Nanobody variants against a Rhizobiaceae peptidase M41 domain

The target is a peptidase M41 domain-containing protein from Rhizobiaceae, possibly just one domain of it. Its site combines an exposed strand edge with neighbouring helices that carry both hydrophobic and acidic side chains. All structures here are modelled, so every effect on binding is a prediction rather than a measurement.

Target sequence: MSESTTFDIAKSEAISDVALHEAAHALAALGHGIGVLYVNRSEVGLQSPDDLLERGRHHGAIATAYAITALAGHAAAPPTGLSKSDELLLEHAFFLGSWSDPHDELRRAFSVLAEDFVHSHRKEIEHLAGILDQRRSLKGAEIAEIFRRCGGDD

Starting nanobody: QVQLQESGGGLVQAGGSLRLSCTTSGFTLRTKPMSWFRQAPGEEREFVGEIFIDGSKTRYADSVKGRFTISRDNAKNTFYLQMNSLKTEDTAVYYCARPDYIILSRYSSSPLDPWGQGTQVTVSS

In silico complex, binder last:
């Protein structure tokens, strides 16, 4: 009994890093009370902080939610890094929070929170990413339903 | 439908001052942040500055910090960019912008939309 079998795992259900990145943005947003307009493999459309401020949410809480969301893509798929728009959203979140100039300590803390979110929701992120790899753009109601089904029993 | 109209541009000597206005019309809520951008010929649009929703905080690009001031008058639905100590490098079309939603994109460097026609500022030596 000496034959080895070569397994081509690449042909099965490999989930792309870019799909994981965008799925993590979408789910981190939803998990932190930010509406998601749509998501695909290239981008995610998010509710503006203006709507949340008008509903009476404190700007510090909103800023924290956007900061975690901005870092979630990299946390889920480190090889993809932070995009320019992710960095700009993070800078805007620091402005919106009315905090001092961004500090390495606050950025590290938000990175830990983004990593914890990704760890706790890995199954949901992978599920959504698998759908995105089928080259579909999902809209708000579809994304919320997926998030509810995957995470609703927890 | 929200409409943004920039005004107050013109020709000014280096060292001079201009005040740009951004007036909104249509349904507009008083609690929105507002931003200024500029674009010189052949260049990408450049962030200039933004003002927090209640006017309590502003931030500016390093190239204009200390020379430009953003303010707002909510009673008039108007935002201002006061530009002092102008340099020839400040020559550009200036735009005000208000984000309707945030876009995180792998291929785009700007989450803001829409843009208007802008107002031309020309600084002569």
């Amino acid at each position: 009994m000496s034959e080895s079998t070569t397994f081509d795992i690449a042909k099965s259900e490999a989930i792309s890093d870019v799909a994981l990145h965008e799925a993590a943005h979408a789910l981190a947003a939803l998990g932190h009370g930010i509406g998601v307009l749509y998501v695909n493999r290239s981008e995610v459309g998010l509710q503006s902080p203006d709507d949340l401020l008008e509903r009476g949410r404190h700007h510090g809480a909103i800023a924290t939610a956007y900061a975690i969301t901005a870092l979630a893509g990299h946390a889920a798929a480190p090889p993809t890094g932070l995009s320019k728009s992710d960095e700009l959203l993070l800078e805007h979140a620091f402005f919106l929070g009315s905090w001092s100039d961004p500090h390495d300590e606050l950025r590290r803390a938000f990175s830990v929170l983004a990593e914890d979110f990704v760890h706790s929701h890995r199954k949901e992120i992978e599920h959504l990413a698998g759908i995105l790899d089928q080259r579909r753009s999902l809209k708000g109601a579809e994304i919320a339903e997926i998030f509810r089904r995957c995470g609703g029993d927890d | 439908q929200v409409q943004l109209q920039e005004s107050g541009g013109g020709l000014v000597q280096a060292g001079g001052s201009l005040r740009l206005s951004c007036t909104t019309s249509g349904f507009t809520l008083r609690t929105k942040p507002m931003s200024w951008f500029r674009q010189a010929p052949g260049e990408e649009r450049e962030f200039v500055g933004e003002i927090f929703i209640d006017g309590s905080k502003t931030r500016y690009a390093d190239s204009v910090k200390g020379r430009f001031t953003i303010s707002r008058d909510n009673a008039k639905n108007t935002f201002y960019l006061q530009m002092n100590s102008l340099k020839t490098e400040d020559t550009a079309v200036y735009y005000c912008a208000r984000p309707d939603y945030i876009i995180l994109s792998r291929y785009s460097s700007s989450p803001l939309d829409p843009w208007g026609q802008g107002t031309q500022v020309t600084v002569s030596s």

Numbering runs sequentially along each chain, not by an antibody scheme. At the start, the binder's CDR3 lies along the strand edge, where Ile102, Leu104 and Arg106 form main-chain hydrogen bonds with target Leu46, Val44 and Ser42, respectively. CDR2 gathers around target Phe95, and CDR1 meets target Asp50 and Glu54. Each mutant is made from, and compared with, the best design so far.

1. The Leu104→Asn mutant is predicted to bind the target worse. In CDR3, the leucine sits among target His25, Val44, Leu46, Ser85 and Leu89, whereas the asparagine mutant cannot be placed reliably. Asparagine is similar in size but polar, so I suspect it loses water here without adequate compensation. Leucine stays.

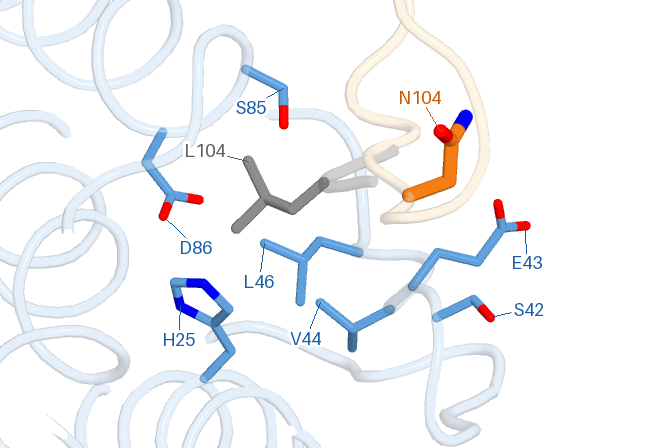
Leu104→Asn laid onto the earlier pose, with the old side chain gray, the new one orange, and target residues including His25, Val44 and Leu46 blue. Here and below, any dashes link polar atoms that lie close in one sampled model; the text counts only contacts that most of the models share.

2. Ile53→Arg is expected to improve binding. This CDR2 isoleucine rests against target Leu53, which the arginine only grazes, while binder Arg59 gains a contact with target Glu91. The local packing does not explain the gain, though a positive charge may suit the nearby target Asp50 and Glu54. Arg53 is carried forward.

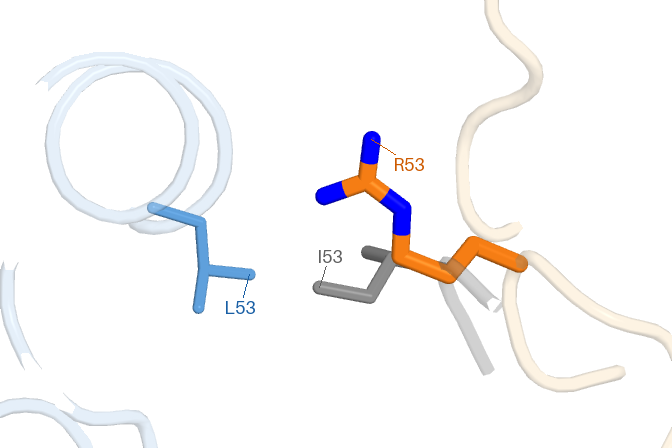
Ile53→Arg beside target Leu53.

3. The way I see it, Leu104→Tyr is a large loss for predicted binding. Leucine fits against target His25, Leu46, Ser85 and Leu89, but with tyrosine no convincing arrangement of the complex emerges. The long, rigid ring and its hydroxyl are probably a poor match for this pocket, and leucine is kept.

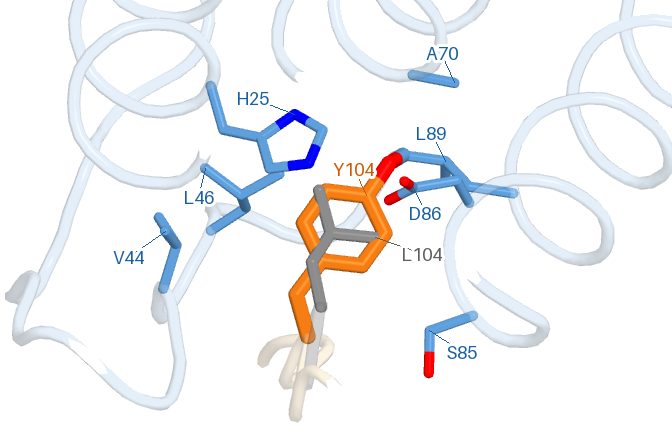
Leu104→Tyr among target His25, Leu46, Ser85 and Leu89.

4. Computed affinity following Tyr101→Phe turns out about unchanged. The CDR3 tyrosine leans on target Leu37, while phenylalanine merely brushes target Leu46 and Ser48. Neither the hydroxyl nor the Leu37 contact seems to contribute much in this setting. The best design so far keeps its tyrosine.

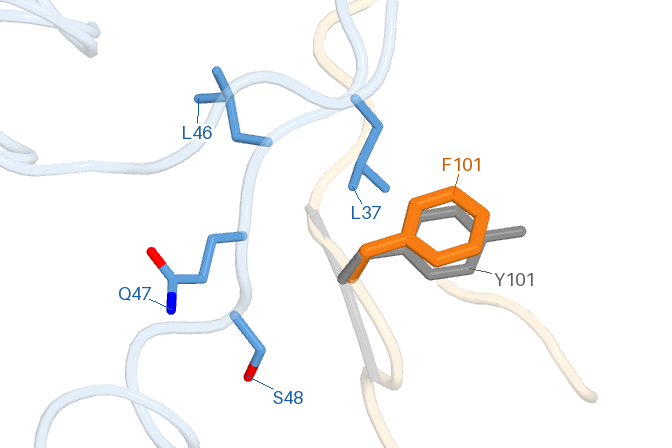
Tyr101→Phe near target Leu37, Leu46 and Ser48.

5. The Ile102→His mutant is predicted to bind about equally well. This CDR3 position keeps its main-chain bond to target Leu46, and its packing shifts from target Pro49 and Leu89 to Leu46 and Ser48. Binder Tyr101 leaves target Leu37 for Leu88, Leu89 and His92, and binder Pro33 loses target Asp50. I read this as an even trade around an intact backbone pairing. Isoleucine remains.

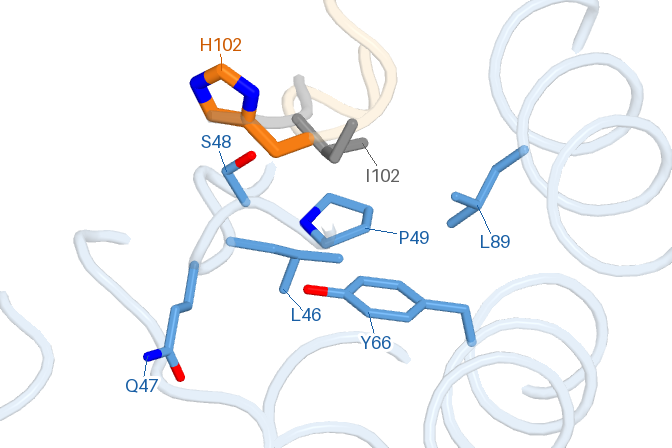
Ile102→His with target Leu46, Ser48, Pro49 and Leu89.

6. Leu104→Val is expected to impair binding. Leucine reaches target His25, Leu46 and Leu89, while the valine mutant's position on the target is uncertain. Valine is hydrophobic too, but it is shorter and branches next to the backbone. Together with asparagine and tyrosine, it suggests that the pocket selects for shape as well as nonpolar character. The replacement is dropped.

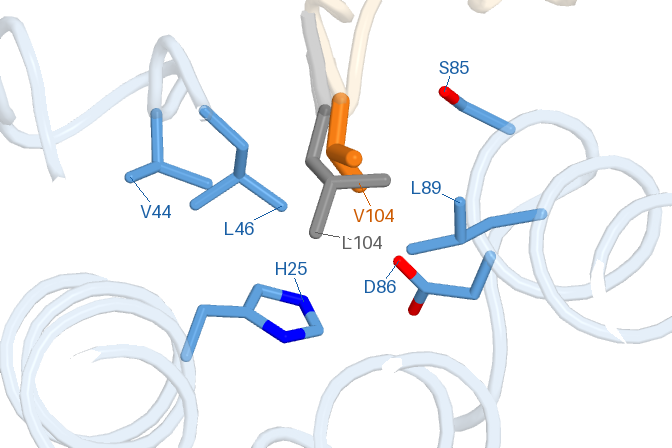
Leu104→Val among target His25, Val44, Leu46 and Leu89.

7. As I read the models, Ser105→Tyr is a large loss for binding. The CDR3 serine makes a backbone hydrogen bond to target Ser85, and the mutant gives no trustworthy complex to inspect. The loop passes between strand and helix here, plausibly leaving too little room for a ring. Serine stays.

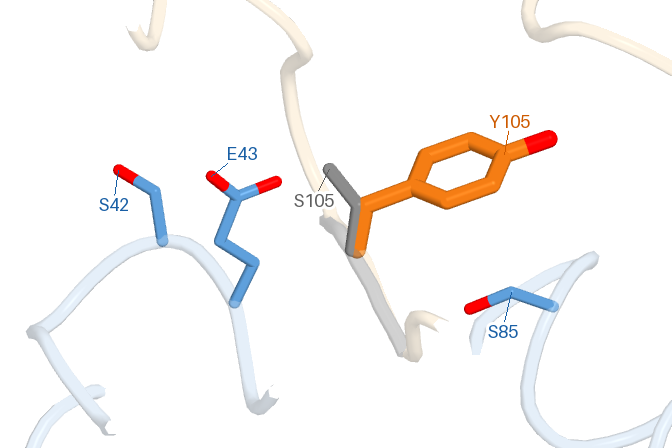
Ser105→Tyr beside target Ser42, Glu43 and Ser85.

8. Predicted affinity following Lys57→Thr comes out lower. In CDR2, the lysine lies against target Phe95, but the threonine mutant has no well-defined docking. Lysine's long run of methylenes can cover an aromatic ring in a way that a short, branched side chain probably cannot. Lysine is retained.

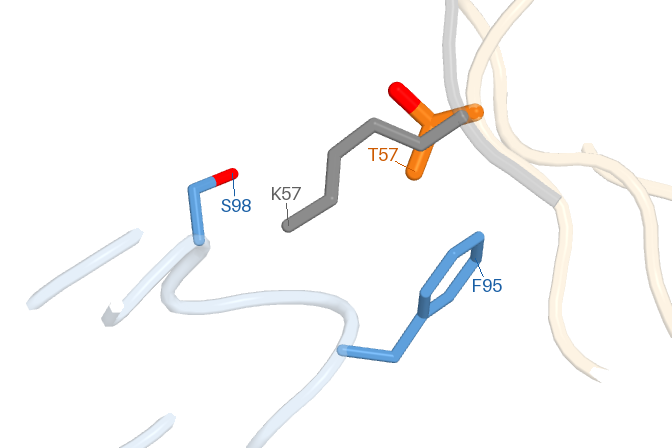
Lys57→Thr laid onto the earlier pose, with target Phe95 and Ser98.

9. The double mutant Phe52→Ser and Tyr101→Arg is predicted to bind far better. In CDR2, Phe52 touches target Phe95 and Leu96, and serine keeps only Phe95. In CDR3, Arg101 meets target Leu37 as the tyrosine does. Binder Lys57 gains a hydrogen bond to the target Phe95 backbone, framework Phe37 reaches target Leu88, and binder Ile102 settles against target Leu46, although binder Pro33 loses target Asp50. The smaller serine may let CDR2 seat more closely, and arginine may suit an acidic target, but I cannot credit either alone. Both are carried forward.

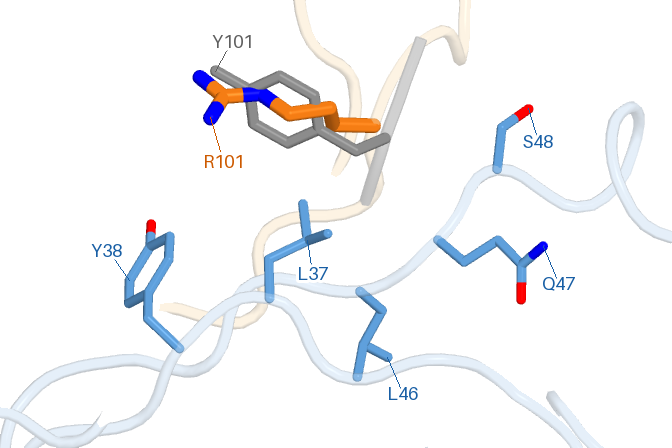
Tyr101→Arg with target Leu37, Tyr38 and Leu46.

10. Leu112→Phe is expected to strengthen binding. The leucine, late in CDR3, has no persistent partner on the target, whereas phenylalanine reaches target His92. The larger, flat side chain probably fills space beside the imidazole that leucine leaves open. Phe112 joins the best design so far.

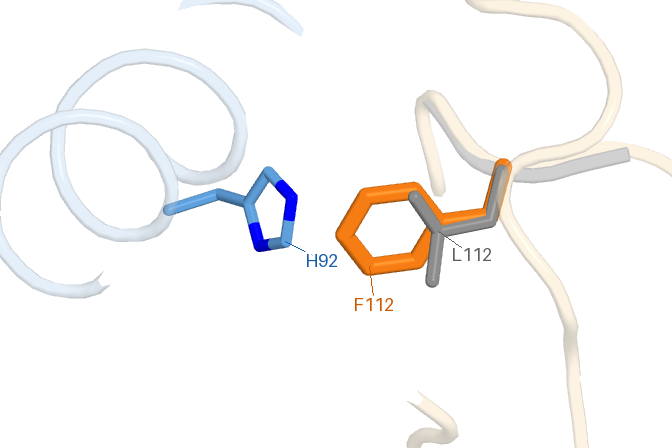
Leu112→Phe beside target His92.

11. To my eye, Leu104→Tyr in this newer background is again a large loss for predicted binding. This time the ring can be placed. It keeps target His25, Leu89 and the main-chain bond to Val44, but trades packing with Val44 and Ser85 for Leu46, Thr69, Ala70 and Asp86, and hydrogen-bonds to the Ala70 backbone. Meanwhile binder Pro33 and Phe37 lose target His92 and Leu88, and binder Lys57 loses its bond to target Phe95. Accommodating the ring seems to unseat the binder elsewhere, so leucine stays.

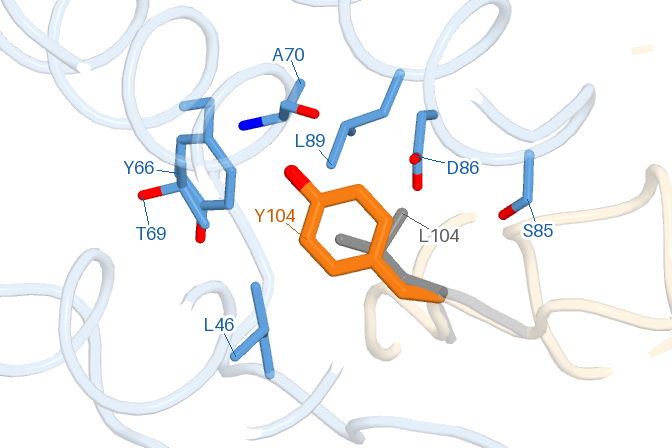
Leu104→Tyr among target Leu46, Thr69, Ala70, Asp86 and Leu89.

12. Computed affinity following Arg53→Tyr turns out much lower. Arginine by now rests on target Leu53, while tyrosine finds no lasting contact. Binder Lys32 also loses its hydrogen bond to target Ser48, and binder Pro33 parts from target His92. Since arginine outranks both isoleucine and tyrosine, I infer that a flexible cation suits this acidic helix. Arginine is kept.

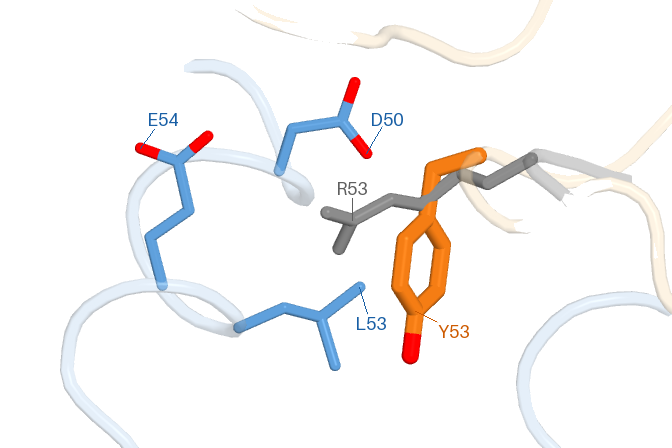
Arg53→Tyr near target Asp50, Leu53 and Glu54.

13. The double mutant Ser105→Gly and Phe112→Asn is predicted to bind far worse. Glycine preserves the backbone bond to target Ser85, but asparagine gives up the ring's contact with target His92. In CDR1, Arg30 loses its packing and salt bridge with target Glu54, and Lys32 its bond to target Ser48, though binder Leu104 gains target Leu46. The missing ring, a floppier CDR3 or both could be responsible. Neither replacement is kept.

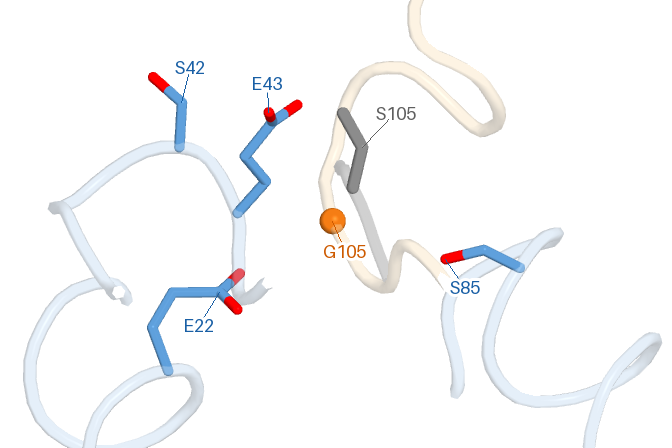
Ser105→Gly with target Glu22, Ser42, Glu43 and Ser85.

14. Arg59→Leu is expected to impair binding severely. The CDR2 arginine spans target Glu91 and Phe95, while leucine touches Phe95 and Leu96. Binder Phe47, Arg53 and Leu104 pick up target Phe95, Glu54 and Leu46, respectively. However, binder Arg30 no longer lies against Glu54, and binder Lys32 loses target Ser48 and Asp50. Extra hydrophobic contact apparently cannot make up for the lost charge near Glu91 and a loosened CDR1. Arginine remains.

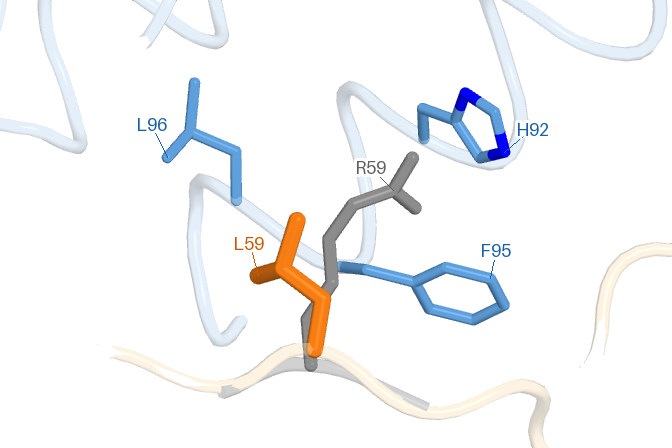
Arg59→Leu with the old binder laid onto the new pose, beside target His92, Phe95 and Leu96.

15. The way I read it, Lys32→Tyr is a large loss for modelled binding. The CDR1 lysine hydrogen-bonds to target Ser48 and lies against Asp50. Tyrosine keeps Asp50 but bonds to target Glu54 instead, and binder Arg30 loses its salt bridge to that glutamate. A neutral hydrogen bond is probably poor payment for charge pairing on this acidic patch. Lysine stays.

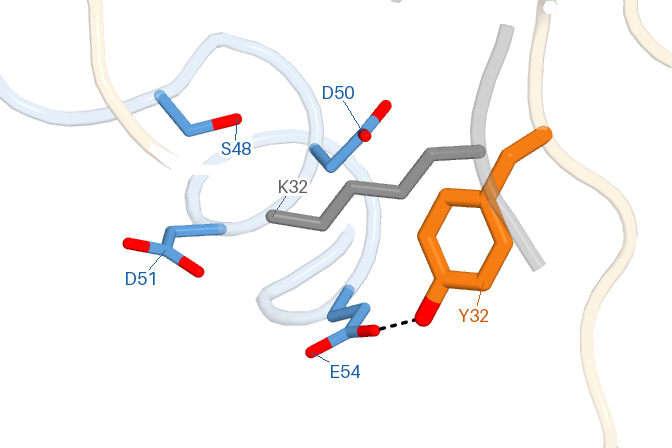
Lys32→Tyr near target Ser48, Asp50, Asp51 and Glu54.

The best design overall is mutant 10, which carries Phe52→Ser, Ile53→Arg, Tyr101→Arg and Leu112→Phe. It is predicted to bind far better than the start, and its interface is modelled with confidence.

Final nanobody: QVQLQESGGGLVQAGGSLRLSCTTSGFTLRTKPMSWFRQAPGEEREFVGEISRDGSKTRYADSVKGRFTISRDNAKNTFYLQMNSLKTEDTAVYYCARPDRIILSRYSSSPFDPWGQGTQVTVSS

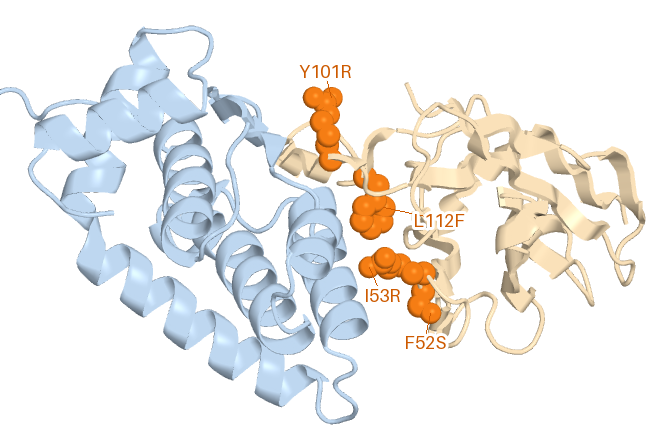
The final complex, with the target pale blue, the binder pale orange and the side chains that differ from the start as orange spheres.

The predictions favor a CDR3 whose backbone pairs with the target's strand edge through positions 102, 104 and 106. Leucine suits the pocket at 104 better than the polar, shorter or aromatic alternatives tried, and a small serine suits 105. Positions 101 and 102 appear more tolerant.

Along the target helix bearing Glu91, His92 and Phe95, they favor an aromatic ring at binder position 112 and long, basic side chains at 57 and 59. Binder Ser52 and Arg101 are supported only as a pair. Facing the target stretch from Ser48 to Glu54, the models prefer flexible cations at binder positions 32 and 53, with binder Arg30 supplying a salt bridge. They argue against tyrosine at 32, 53, 104 or 105, and against trading the basic side chains at 57 and 59 for shorter, neutral ones.